How do you grip a surface that is both oily and acidic? This site on a Sigma-70 family RNA polymerase sigma factor from Sutterella mixes hydrophobic side chains, which favor burial, with glutamates, which are costly to strip of water.

The target sequence: MKRVWEDVKKKAADEPLIRIVDDEDEVRESLGFMLECEGFRTASYASGAEFLRDFDSGRPGVVLLDVRMPELSGPELQQRLNAMHSKVPVVFITSYSDIQAAIDTLKAGAADFLLKPVDPEKLITLVRILTERSTLAAEGAEVPSSLASAVASLTDRPRRVLELMMQGLDNAAIAEHLGLSVRTVEVHRAAVYKALGVHSVRQFQKLMPDLGKILGEAGPTS

The starting design, a 63-residue minibinder: LSRKLNKKEEKEFSLFKTFLTVIGVPEEEAEEYLERLEEYFDNPGDFRDFLREIYPEFRRRKR

Backbone model:
Amino acid sequence: MKRVWEDVKKKAADEPLIRIVDDEDEVRESLGFMLECEGFRTASYASGAEFLRDFDSGRPGVVLLDVRMPELSGPELQQRLNAMHSKVPVVFITSYSDIQAAIDTLKAGAADFLLKPVDPEKLITLVRILTERSTLAAEGAEVPSSLASAVASLTDRPRRVLELMMQGLDNAAIAEHLGLSVRTVEVHRAAVYKALGVHSVRQFQKLMPDLGKILGEAGPTS
Amino acid sequence: LSRKLNKKEEKEFSLFKTFLTVIGVPEEEAEEYLERLEEYFDNPGDFRDFLREIYPEFRRRKR
Repeated sequence: MKRVWEDVKKKAADEPLIRIVDDEDEVRESLGFMLECEGFRTASYASGAEFLRDFDSGRPGVVLLDVRMPELSGPELQQRLNAMHSKVPVVFITSYSDIQAAIDTLKAGAADFLLKPVDPEKLITLVRILTERSTLAAEGAEVPSSLASAVASLTDRPRRVLELMMQGLDNAAIAEHLGLSVRTVEVHRAAVYKALGVHSVRQFQKLMPDLGKILGEAGPTS
Repeated sequence: LSRKLNKKEEKEFSLFKTFLTVIGVPEEEAEEYLERLEEYFDNPGDFRDFLREIYPEFRRRKR
């Protein structure tokens, strides 16, 4: 049975994600294959809306954006990422006719831009550097004191459920381990989510590295 | 190409040409790779595996 802590460590080490957002199917697919051959894990989206439905800002990597897309442009998508305080680096891939828009994206916080046709060596080098920076940024923060306080506020049963959640047990396995009904486990999971201030599994997963530090240091320097 | 392409082959041909451009294959080298694609069409397997074969070979070559 996998532990949530082991899953968190594997996820952070093994799965930076290069997101490719481009409405041109053949370009998007070709970039994805090239980057996969270079050892990156990729996800491809034909539109900004499709990307936003799937985007997890807690997962390190890079976002490769076309400037000109129907309905939700690359710069509009960048504004949305900025509004959600995403730390995932954004690189624009654009045509020469859009170069002024690309310059404006740098002023708005894009990490870089590249002109089509893209020099593969420049793209691969940039993506590798930014992926490393994104991964380090995701791993390097100290544990927030508010999170430590939230964990300390849990009573015994919800805290025990949190510990088992961190080990990767699902509701049925937690229920069996604690001698509880699955319904009771669901109540405790909801109490854990409320105490941590999260509303989804994805938000919980973003806290798991820091939670691991807090729980692994049971009663230490704090 | 000397043969007519079905819909799947036309899509793969178009994608392969775009792929060669994206990975930086010079125009003067493209004909060699298109010949490889014709051979693939004669005995097709997984198109992604074909691309994964082509890309590392190109990357090993010096300009």

Every structure and binding effect described here is a computed prediction, not a measurement. The binder's helix 1 lies along the target from E26 to M34, while its helix 3 meets target F33, M34, C37, E38 and E121. A script makes each mutant by changing the best binder so far, which we'll call the reference.

Binder F19 rests against target S30 and shares a backbone hydrogen bond with it. Does F19→S do anything to binding at all? Yes, it greatly weakens predicted binding. No reliable bound arrangement emerges, perhaps because serine is too small and polar to replace the ring.

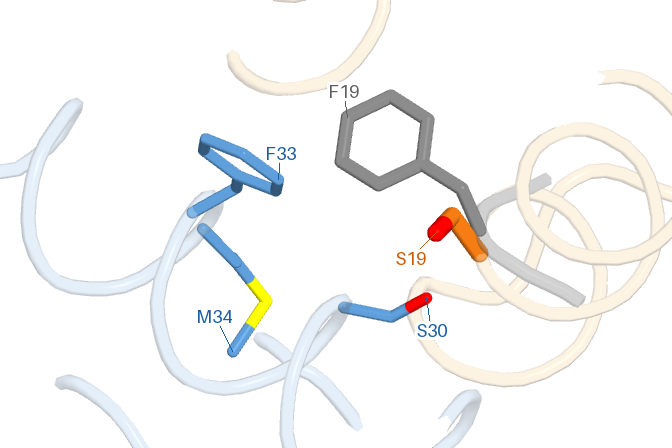
F19→S overlaid on the earlier design's pose near target S30, F33 and M34, with the old side chain gray, the new one orange and target residues blue. Each close-up shows one of several predicted models, with close polar atoms joined by dashes; the discussion ignores those that don't recur across predictions.

Binder K62 has no lasting contact with the target. Keep or toss K62→R? Keep: predicted binding improves, and this becomes the reference. Arginine finds no stable partner either, so the contacts don't explain the gain.

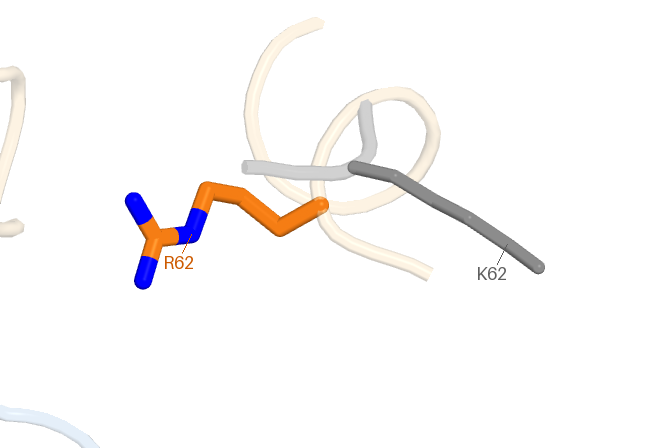
K62→R, with no target residue near enough to draw.

Binder R59 forms salt bridges with target E38 and E121. If the budget covers only improvements, does R59→L qualify? It doesn't; predicted binding falls sharply. The binder can't be placed with confidence, plausibly because leucine offers those carboxylates no positive charge.

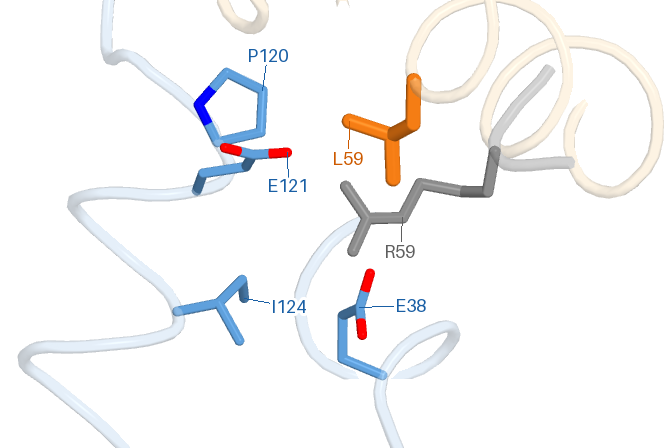
R59→L beside target E38, P120, E121 and I124.

Binder R48 and R52 both lean on target F33, and R48 pairs with target E36. Would R48→L + R52→W compromise the binder's hold? Yes, severely, according to the prediction. The pose becomes uncertain. Lost charge pairing or tryptophan's bulk could be responsible.

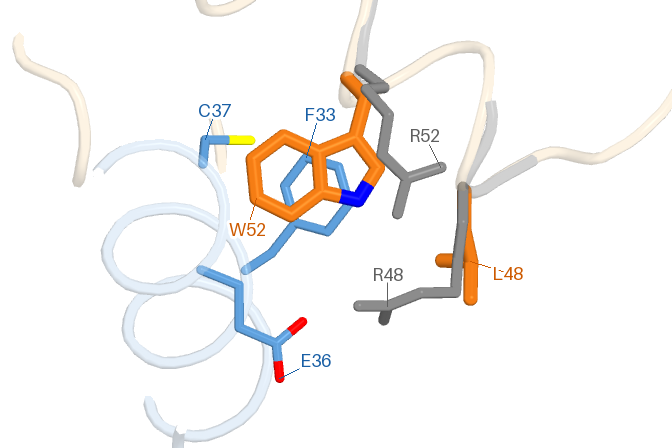
R48→L + R52→W overlaid on the earlier design's pose, near target F33, E36 and C37.

Binder P56 has no consistent target partner. Does P56→I affect binding at all? Yes, it strengthens predicted binding and joins the reference. Isoleucine makes no lasting contact, and binder F19 loses its backbone hydrogen bond to target S30. The contacts don't account for the gain, though removing a proline may steady helix 3.

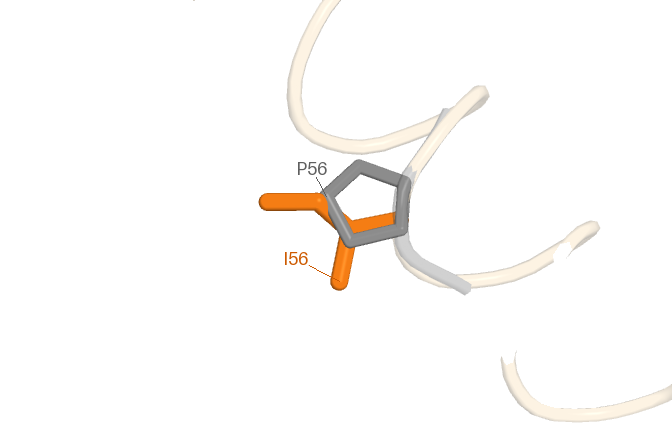
P56→I, with no target residue within drawing distance.

Binder V22 nestles against target S30 and L31. Is V22→M one to keep or toss? Toss; modelled binding is much worse. Methionine retains both neighbors and also reaches target V27, so touching more isn't enough. Its longer chain may fit the space poorly.

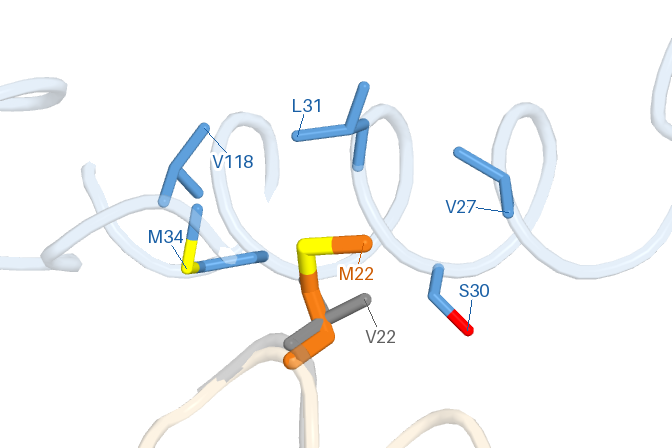
V22→M among target V27, S30, L31, M34 and V118.

Binder F19 now touches target S30 and F33. On this reference, does F19→S earn a place in the budget? It doesn't; predicted binding plunges. Again there is no dependable pose, suggesting that this position needs hydrophobic bulk.

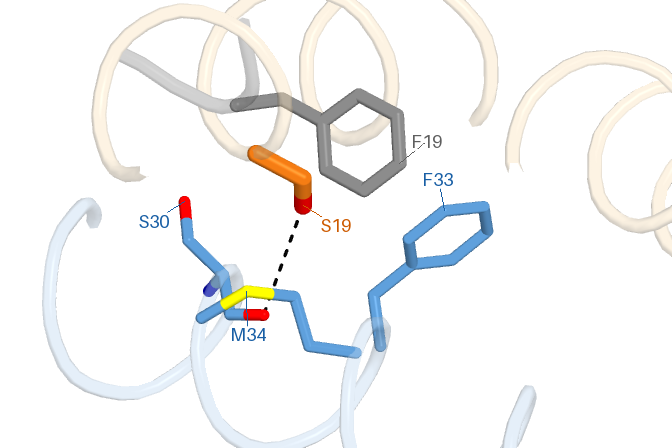
F19→S near target S30, F33 and M34.

Binder F19 sits against target S30 and F33, and binder L51 meets that same F33. Would F19→L + L51→M loosen the hold? Unlikely; the hold is predicted to tighten, and both changes enter the reference. The new side chains keep those neighbors, and L19 regains the backbone hydrogen bond to target S30. Binder V22 adds contact with target V27 and a backbone-to-backbone hydrogen bond with target V118. Binder I23 reaches target P120, while binder R52 leaves target F33. The pair may let helix 1 settle more snugly, but neither change can claim the credit alone.

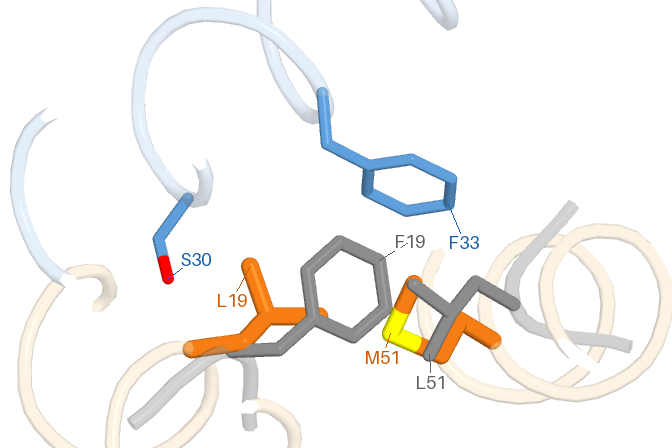
F19→L + L51→M beside target S30 and F33.

Binder M51 lies against target F33. Does M51→Q make any difference? Yes, it weakens predicted binding. Glutamine still touches the ring, but its polar amide probably suits an aromatic surface less well than methionine's thioether does.

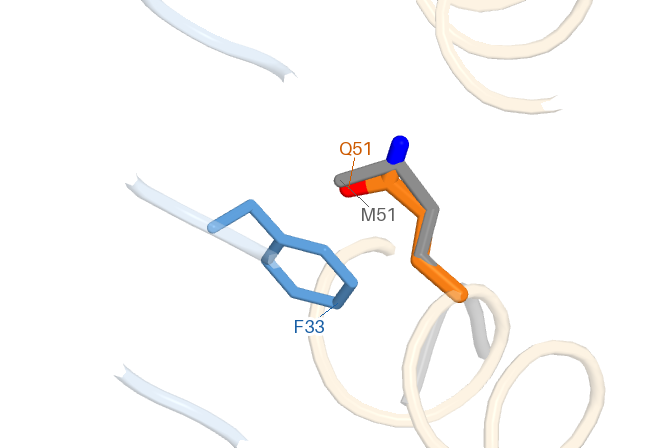
M51→Q next to target F33.

Binder S14 hydrogen-bonds to target E26, and binder L15 contacts target E26 and E29. Keep or toss S14→W + L15→T? Toss; computed binding worsens greatly. Neither newcomer stays in touch with the target, and binder T18 loses its hydrogen bond to target E26 and its contact with target V27. This stretch of helix seems to come loose.

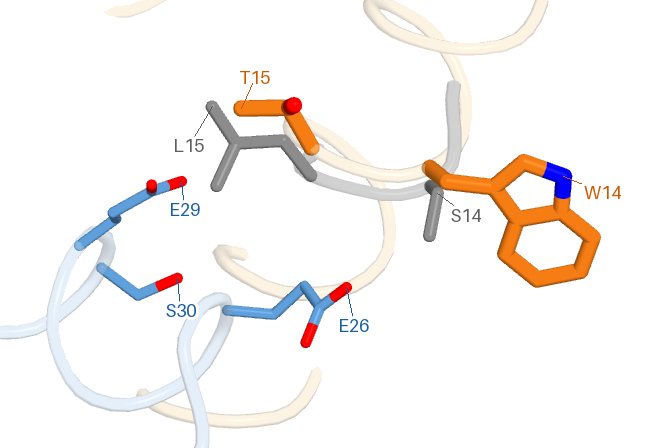
S14→W + L15→T near target E26, E29 and S30.

Binder K11 only grazes target E26, while binder L15 rests on target E26 and E29. Does K11→A + L15→Y qualify as an improvement worth paying for? It doesn't; predicted binding drops steeply. A11 has no stable contact, and Y15 keeps only target E29. Binder S14 and L19 lose their hydrogen bonds to the target, and binder T18 leaves target V27. The larger tyrosine may displace the helix, though losing lysine's charge could also matter.

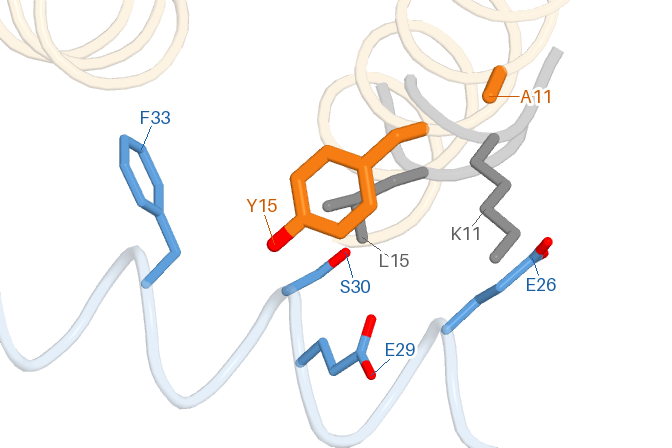
K11→A + L15→Y with target E26, E29, S30 and F33.

Binder L19 meets target S30 and F33, and binder V22 fits against target V27, S30 and L31. Would L19→F + V22S's serine swap, V22→S, compromise the hold? Yes, the predicted hold is far weaker. F19 preserves leucine's contacts, but S22 keeps only the backbone bond to target V118, and binder I23 loses target P120. Lost hydrophobic packing is a plausible cause, although the two effects can't be separated.

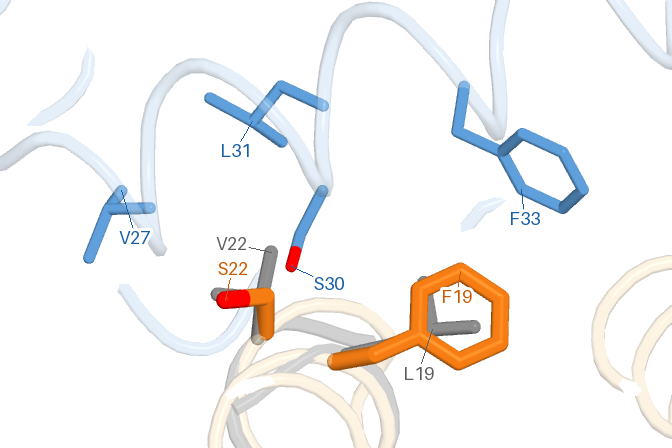
L19→F + V22→S beside target V27, S30, L31 and F33.

Binder T18 hydrogen-bonds to target E26 and touches target V27. Does T18→H matter for binding? Yes, it is predicted to weaken it greatly. Histidine merely rests against target E26, binder L15 loses target E26 and E29, and binder I23 loses target M34. The ring probably can't fit where threonine's compact hydroxyl and methyl groups do.

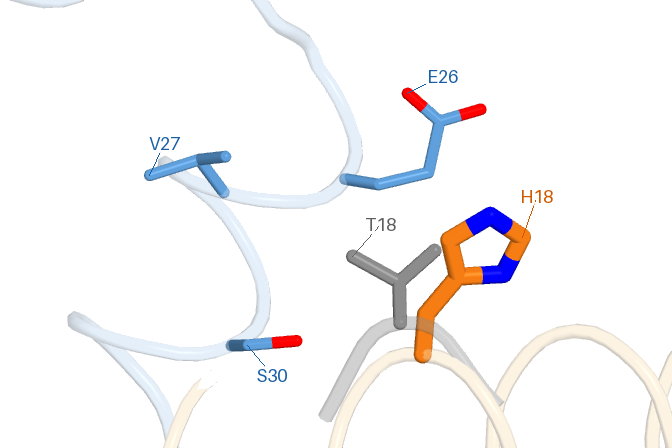
T18→H near target E26, V27 and S30.

Binder V22 contacts target V27, S30 and L31, and binder M51 contacts target F33. Should V22→I + M51→L stay or go? It goes; predicted binding is much poorer. L51 still meets target F33. I22 retains target V27 and the backbone bond to target V118, but loses target S30 and L31. Even an extra carbon may crowd this spot, though the return to leucine could contribute.

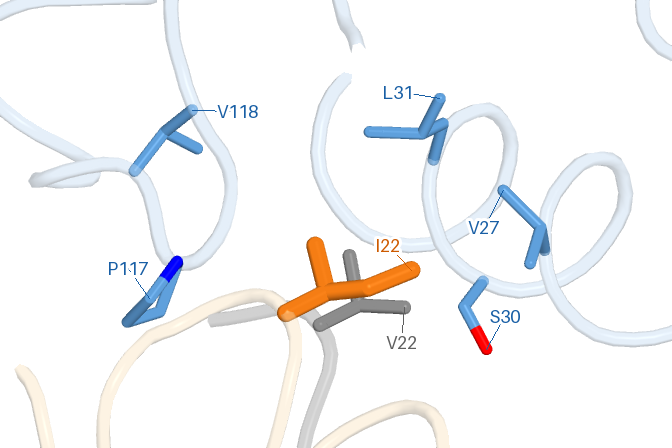
V22→I among target V27, S30, L31, P117 and V118.

Binder L19 touches target S30 and F33, while binder Y55 lies across target M34, C37 and E38, hydrogen-bonding to the last. Does L19→N + Y55→F make the cut? It doesn't; computed binding falls a long way. No trustworthy pose remains, possibly because position 19 turns polar, position 55 loses its hydroxyl, or both.

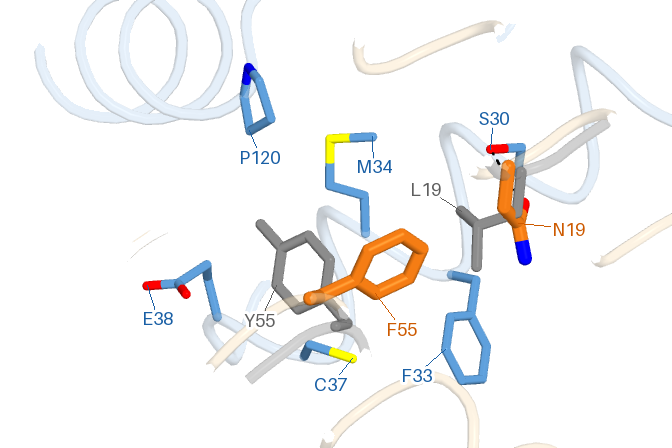
L19→N + Y55→F with target S30, F33, M34, C37, E38 and P120.

Binder S14 hydrogen-bonds to target E26, and binder M51 leans on target F33. Would S14→A + M51→S undermine the hold? Yes, a large loss is predicted. A14 only brushes target E26, S51 still touches target F33, and binder L15 loses target E29. The missing hydrogen bond and reduced nonpolar surface may both play a part.

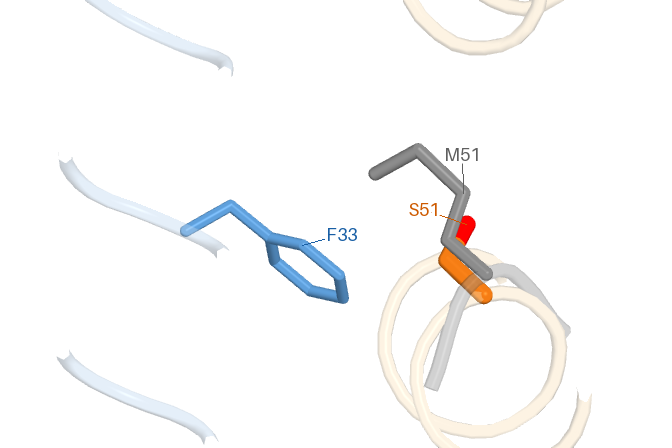
M51→S beside target F33.

The best design overall carries F19→L + L51→M + P56→I + K62→R. It is predicted to bind far better than the start, with a confidently modelled interface.

Its sequence: LSRKLNKKEEKEFSLFKTLLTVIGVPEEEAEEYLERLEEYFDNPGDFRDFMREIYIEFRRRRR

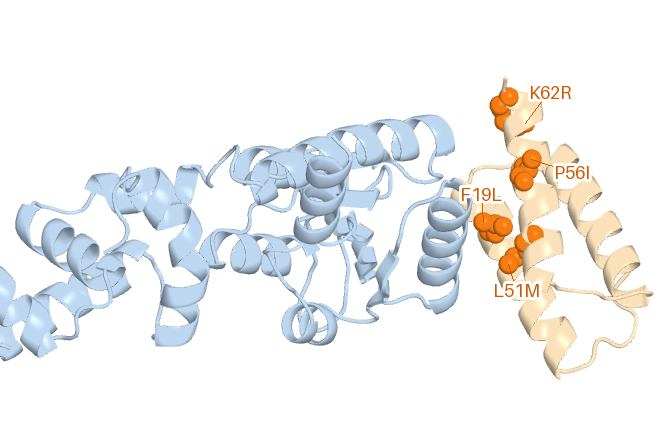
The final complex, with the target pale blue, the binder pale orange and side chains that differ from the start as orange spheres.

So what does this target want? On binder helix 1, the predictions favor small hydroxyl side chains at 14 and 18 for target E26, leucines at 15 and 19, valine at 22 against target V27, S30 and L31, and isoleucine at 23 against target M34 and P120. On helix 3, they favor methionine at 51 on target F33, in company with binder L19, and tyrosine at 55 for target E38. Arginines complement the acids, binder R48 pairing with target E29 and E36, and binder R59 with target E38 and E121. Binder I56 and R62 help without lasting target contacts. The predictions argue against removing those salt bridges, putting polar side chains at 19, 22 or 51, and adding bulk at 14, 15, 18 or 22, though several of these warnings rest on paired changes.